# Fitting a minibinder to a plasmid stabilization protein

A phenylalanine on a loop was the most distinctive residue of this binding site, on a plasmid stabilization system protein from Desulfovibrionales. A glutamine and a leucine shared its loop, and the site also took in a helix bearing charged side chains and a strand leading into a proline-containing loop.

Target sequence: MPRWTKPAQKDLQAQLEYIERENPDIVSRIATQIRKATESLDTFPQLGRDGTVEGTRELVIPKLPFICVYRIKDSHVEIIRFLHERMRMLK

The starting design, a minibinder of 91 residues: MFSMEEFFEQYAEGLIEFFKNKGVLKEEEEGLLSKEELVELFRDAYENLGDISSEEAAEKFVEEFYKRFPDFKPSSEDLKAFFYTFVRVIQ

Predicted complex (target, then binder):
């Protein structure tokens, strides 16, 4: 399981709460999709592209407008932010 | 919302990076792979998943990979493991 920093946990919670308010019937399915996508990083940490911030990588979540920002630390992945695609920093 | 093409690009680039980091794709061999052809490979596999089992799709993915890249033959086990990550996320 990848490790989520406190900021990343708060990011995810905020997105799931927004989804629950707008579409309460789908929030569990979306949470499961995010878990499945991010668990791939345990086996294939290089799956995401190079992030906009040096030393980070970004994983696109399929069929959802979310990006998981992470870094590779020794033998584990650390998810440091969880962003809506509109919130991604562009250079 | 991210398009399916962006998702295929993520997996195509991710597979190239996986082989580079594992040491099975050497710097002089990078020209043996094409991101564009890998995108086609993942797109074709996605389109067939409704019609065949995940195991059959993995076998076909490996066969099509070796056909497209006859001069670079990573292990079928690594190809399948990566492919199953793709399947798990899009199912």
């Amino acid at each position: 399981m990848p490790r989520w920093t406190k900021p990343a946990q708060k990011d995810l919670q905020a997105q799931l709460e927004y989804i629950e308010r707008e579409n309460p019937d789908i929030v569990s399915r979306i949470a499961t999709q995010i878990r499945k996508a991010t668990e791939s990083l345990d086996t294939f940490p290089q799956l995401g592209r190079d992030g906009t911030v040096e030393g980070t990588r970004e994983l696109v979540i399929p069929k959802l407008p979310f990006i998981c920002v992470y870094r590779i630390k020794d033998s584990h992945v650390e998810i440091i932010r969880f962003l809506h695609e509109r919130m991604r920093m562009l250079k | 919302m991210f398009s399916m093409e962006e998702f295929f690009e993520q997996y195509a680039e991710g597979l190239i990076e996986f082989f580079k980091n594992k040491g099975v794709l050497k710097e002089e061999e990078e020209g043996l792979l094409s991101k564009e052809e890998l995108v086609e490979l993942f797109r074709d596999a996605y389109e067939n998943l409704g019609d065949i089992s995940s195991e059959e799709a993995a076998e076909k993915f490996v066969e099509e990979f070796y056909k497209r890249f006859p001069d670079f033959k990573p292990s079928s086990e690594d190809l399948k493991a990566f492919f199953y990550t793709f399947v798990r996320v899009i199912q």

All structures and binding outcomes here were model predictions, and experiments might show something different.

At the start, the binder met the target through its N-terminal loop, helix 1 and helix 5. Each trial mutated the working design, meaning the best design up to that point, and was compared with it.

## Helices 1 and 5 against the target's helix and loops

Trial 1 made the mutant R88K, in binder helix 5; predicted target binding was preserved. Lysine kept the arginine's salt bridge to target E39 and its backbone hydrogen bond with target K36, although it no longer rested against K36. Either positive side chain seemed to serve, and the working design kept R88.

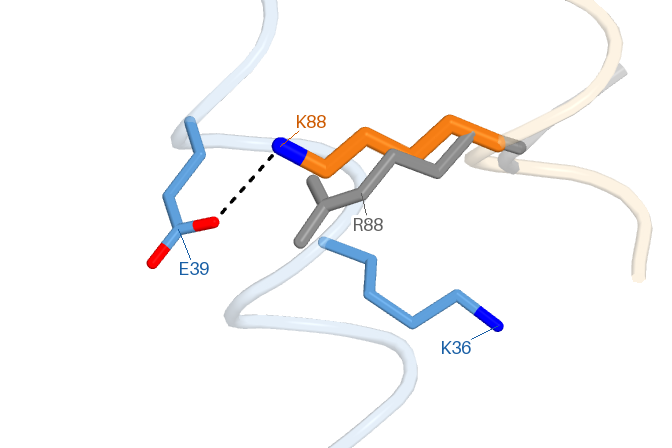
R88K beside target K36 and E39, with the old side chain in gray, the new one in orange and target residues in blue. Here and below, any dashes link polar atoms that lie close in one sampled model; the discussion ignores those that don't recur across predictions.

In trial 2, predicted affinity for the target after G14A was reduced. Binder G14, in helix 1, only grazed target Q46 and L47, and the alanine variant could not be placed on the target with confidence. Glycine has just a hydrogen for a side chain, so it may have allowed a close approach that even a methyl group obstructed.

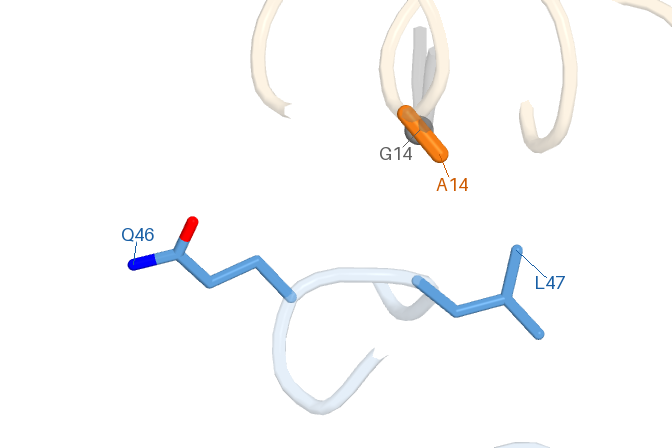
G14A with target Q46 and L47.

In trial 3, the computed binding outcome for G14V, compared with the working design, was a large loss. Again no reliable bound arrangement emerged. Valine is bulkier than alanine, and its heavier penalty fitted the idea of a tight space beside target Q46 and L47. G14 stayed.

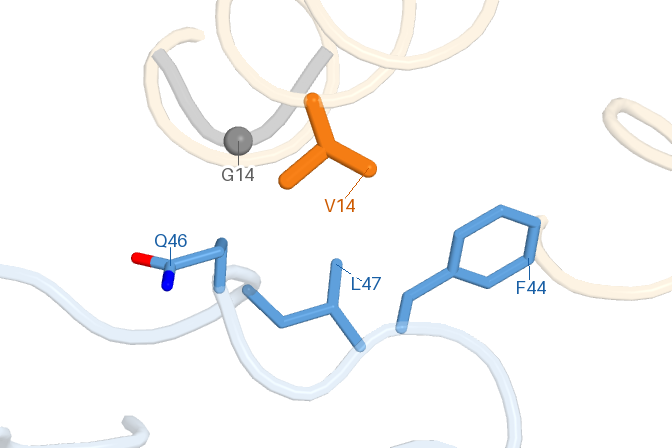
G14V with target F44, Q46 and L47.

Trial 4 set F82N against the working design, and modelled binding was weaker. Binder F82, in helix 5, had lain against target F44 and L47, whereas the position of the asparagine variant was uncertain. A small polar amide probably could not replace an aromatic ring in covering these hydrophobic side chains, and F82 was retained.

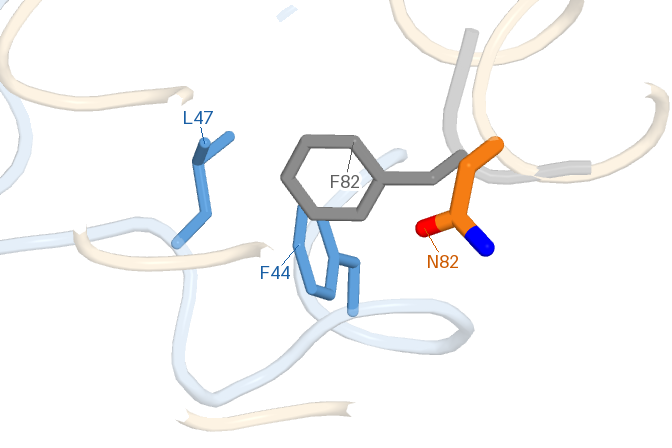
F82N with target F44 and L47.

As a result of I90Q in trial 5, predicted affinity held. Binder I90, at the end of helix 5, had only brushed target K63, while glutamine formed a backbone hydrogen bond with it. Elsewhere, binder Q10 lost its packing with target L59, and binder R88 came near the like charge of target R35. These changes may have cancelled out, and the mutation was not kept.

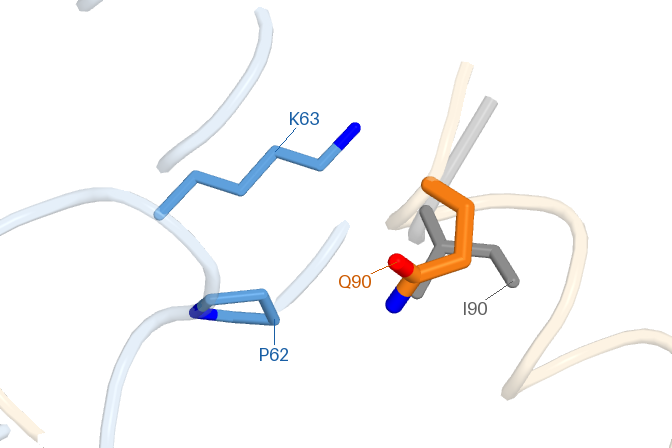
I90Q with target P62 and K63.

Trial 6 made the double mutant Y11M and R88E; computed target binding was preserved. In helix 1, methionine lay against target L47 as tyrosine had. Binder E88 still touched target K36 but lost the backbone hydrogen bond to it and the salt bridge to target E39. Meanwhile, binder F2 gained backbone hydrogen bonds with target K63 and L64, and binder E13 met target R49. The salt bridge appeared dispensable in this combination, though the gains could have masked a cost. Neither mutation was carried forward.

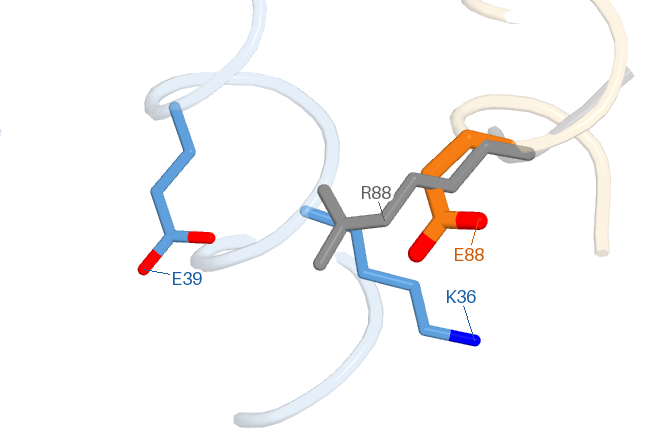
R88E with target K36 and E39.

## Around target Q46 and the edges of the interface

In trial 7, predicted affinity for the target after E17N was improved. Binder E17, in helix 1, had made only glancing contact with target Q46 and R57. Asparagine settled against Q46 and hydrogen-bonded to its backbone, although binder F2 lost contact with target F66. An amide can donate a hydrogen bond where a carboxylate cannot, which plausibly suited this loop. E17N entered the working design.

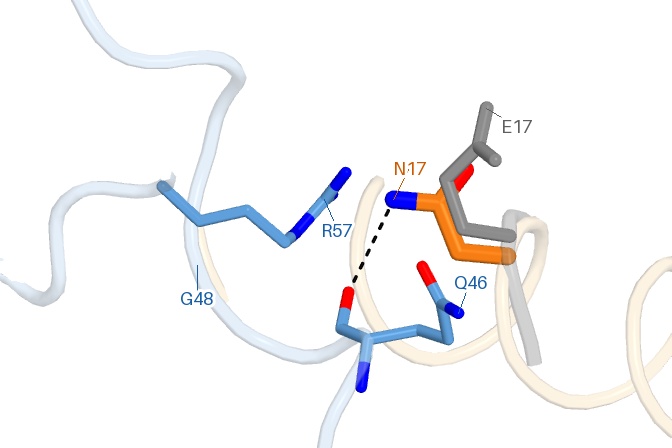
E17N with target Q46, G48 and R57.

In trial 8, the modelled binding outcome for N21E with V89M, relative to the new working design, was a loss. Binder position 21, in helix 1, still touched target Q46, and position 89, in helix 5, still touched target A37 and P62. However, binder T85 lost contact with target S40, and binder R88 lost its backbone hydrogen bond to target K36. Helix 5 may have shifted, but this trial alone could not assign the loss to either mutation. Both were dropped.

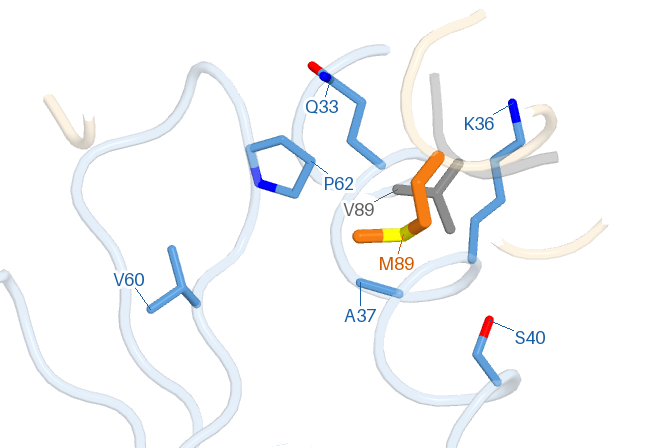
V89M with target Q33, K36, A37, S40, V60 and P62.

Trial 9 compared G50E with the working design, and predicted binding was equivalent. Neither residue at this position in binder helix 3 made lasting contact with the target, which probably explained why this glycine was easier to replace than G14. The working design was unchanged.

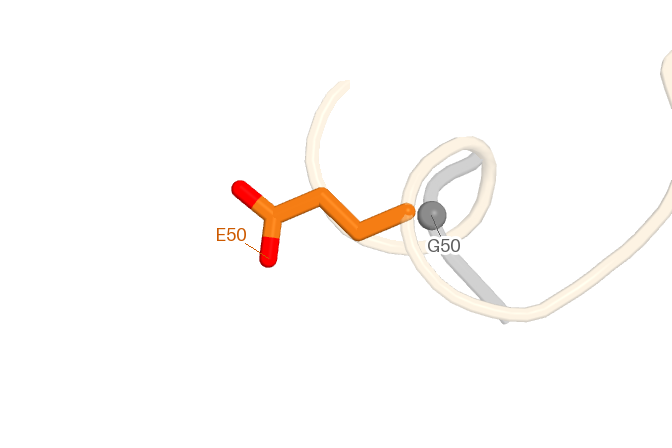
G50E, with no target residue near enough to be drawn.

As a result of S75E and V89M in trial 10, computed affinity decreased. Binder position 75, in a loop, had no persistent target contact before or after, and M89 kept the valine's contacts with target A37 and P62. The contacts did not explain the loss, and the pair was set aside.

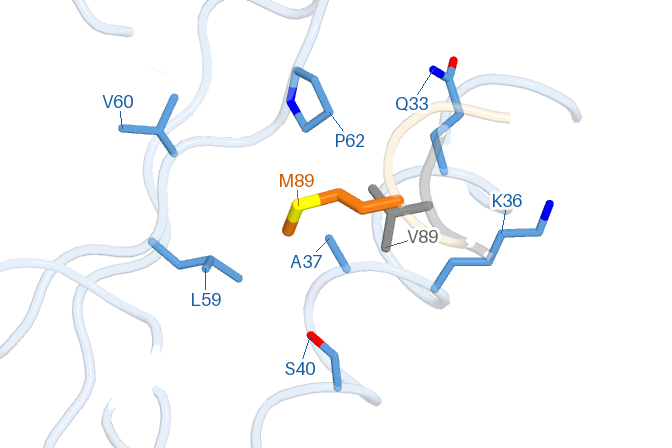
V89M with target Q33, K36, A37, S40, L59, V60 and P62.

## The target's V60 strand and P62 loop

Trial 11 made the double mutant Q10L and G14A; predicted target binding was greatly diminished. Binder Q10, in helix 1, had lain against target L47, L59 and V60 and hydrogen-bonded to the V60 backbone. The variant had no dependable placement and was discarded. Leucine's side chain cannot form that bond, which may have added to the cost of G14A seen earlier, although Q10L was never tested alone.

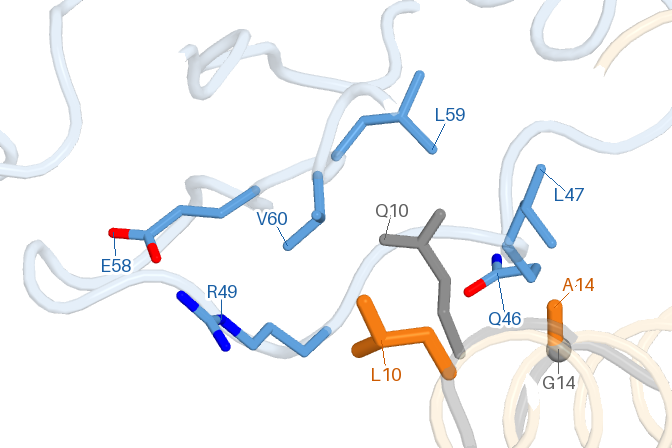
Q10L and G14A laid onto the earlier design's pose, with target Q46, L47, R49, E58, L59 and V60.

In trial 12, modelled affinity for the target after V89M alone was essentially unchanged. Methionine added contact with target K36 to those with A37 and P62, while binder N17 lost its hydrogen bond to the backbone of target Q46. V89 stayed. This result suggested that the losses in trials 8 and 10 had depended on N21E and S75E, either by themselves or in combination with M89.

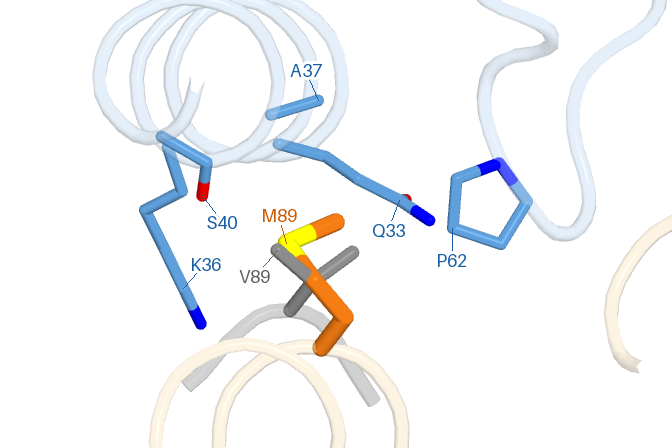
V89M with target Q33, K36, A37, S40 and P62.

In trial 13, the predicted binding outcome for F7L with T85S, judged against the working design, was a gain. In helix 1, leucine took over the phenylalanine's contact with target P62. In helix 5, serine kept the threonine's contact with target F44 but not with S40, and binder I90 gained a backbone hydrogen bond to target K63. Smaller side chains may have let the helices settle more comfortably, but neither mutation could be credited separately. Both joined the working design.

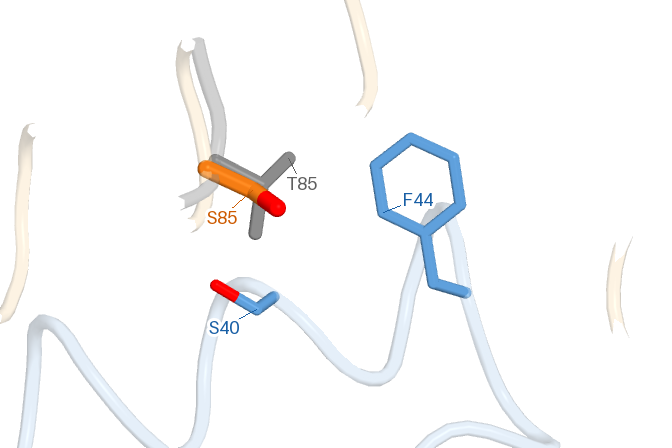
T85S with target S40 and F44.

Trial 14 set L7M against that working design, and computed binding was stronger. Methionine rested on target P62 just as leucine had, and binder R88 lost its backbone hydrogen bond to target K36, so the contacts did not account for the gain. A flexible, unbranched side chain may simply have fitted the proline ring better. M7 was carried forward.

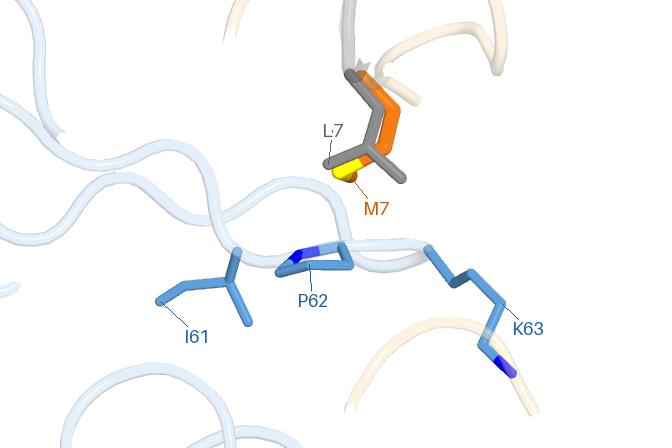
L7M with target I61, P62 and K63.

## The end of helix 5 and the contact with target L47

As a result of V89M and I90L in trial 15, predicted affinity decreased sharply. Binder M89 still lay against target A37 and P62, but it lost the valine's contact with target K36 and its backbone hydrogen bond to target Q33. Binder L90 lost the isoleucine's light touch on target K63. New contacts of binder M4 with target K63 and binder Q10 with target L47 evidently did not compensate. The pair may have unseated the end of helix 5, and it was rejected.

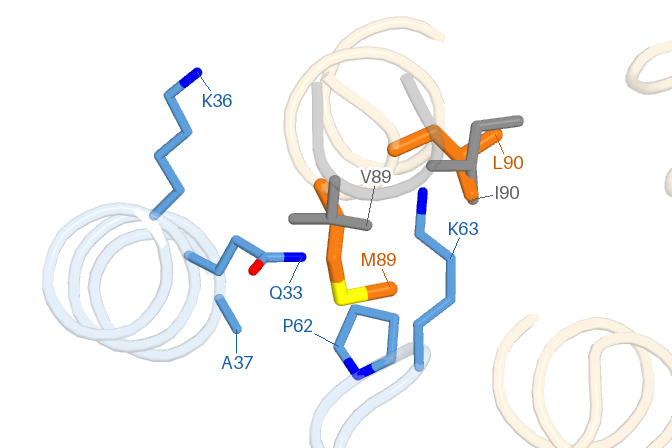
V89M and I90L with target Q33, K36, A37, P62 and K63.

In trial 16, expected affinity for the target after Y11I was greatly reduced. Binder Y11 had leaned on target L47, and the isoleucine variant yielded no trustworthy bound structure. Methionine had been tolerated here alongside R88E, so loss of the aromatic ring seemed an incomplete explanation. Isoleucine is shorter than both and branches next to the backbone, so it may have lacked reach or crowded its neighbours. Y11 remained.

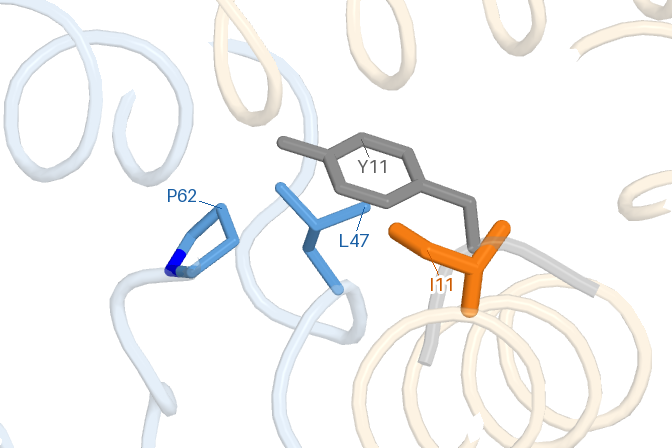
Y11I with target L47 and P62.

In trial 17, the computed binding outcome for I90L alone, compared with the working design, was a loss. Leucine skimmed target K63 much as isoleucine had. Binder F2 and M4 gained contacts with target F66 and K63 respectively, and binder Q91 gained a backbone hydrogen bond to target K36, leaving the loss unexplained. I90 was kept. The larger drop in trial 15 suggested that M89 carried an additional cost next to L90.

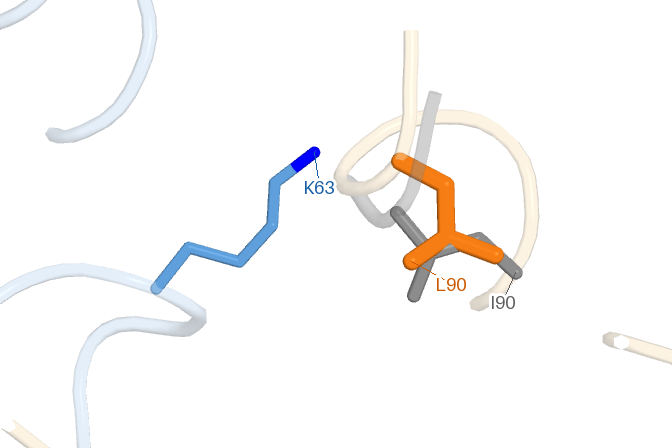
I90L with target K63.

## What the target wanted from a binder

The best design overall came from trial 14. It differed from the start by F7M, E17N and T85S, had a confidently modelled interface, and was predicted to bind far better than the starting design.

Its sequence: MFSMEEMFEQYAEGLINFFKNKGVLKEEEEGLLSKEELVELFRDAYENLGDISSEEAAEKFVEEFYKRFPDFKPSSEDLKAFFYSFVRVIQ

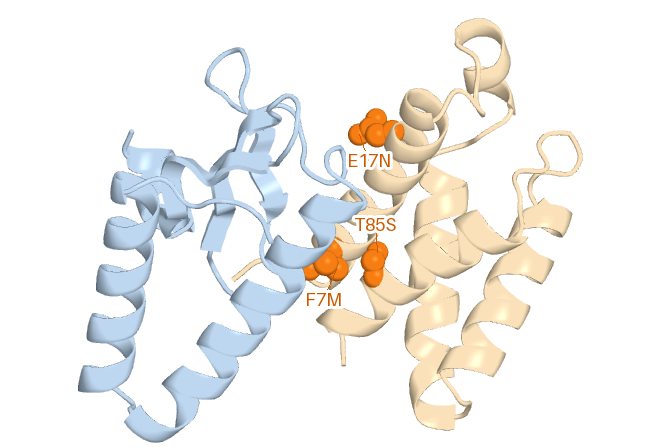
The whole final complex, with the target in pale blue, the binder in pale orange and the side chains that differ from the start as orange spheres.

The predictions favored hydrophobic cover for target F44 and L47, supplied by binder F18, F82 and a long side chain at position 11, with glycine at 14 apparently leaving room for the target loop. At target P62 they favored methionine over leucine at binder position 7, accompanied by V89. Serine at binder position 85 sat against target F44, though its benefit was seen only together with F7L. Binder M1 and F2 contacted the target around V60, K63 to I67 and E85, but were never varied.

Among polar groups, the predictions favored amides able to reach the target's backbone: binder N17 at target Q46 and, less certainly, binder Q10 at target V60. Binder N21 also hydrogen-bonded to target Q46, while binder position 88, which paired with target E39, was comparatively tolerant.

The predictions argued against added bulk at binder position 14, a small polar residue at 82, isoleucine at 11 and leucine at 90. Leucine at 10 and glutamate at 21 or 75 were disfavored too, though tested only in pairs, and methionine at 89 brought no predicted gain in any setting tried.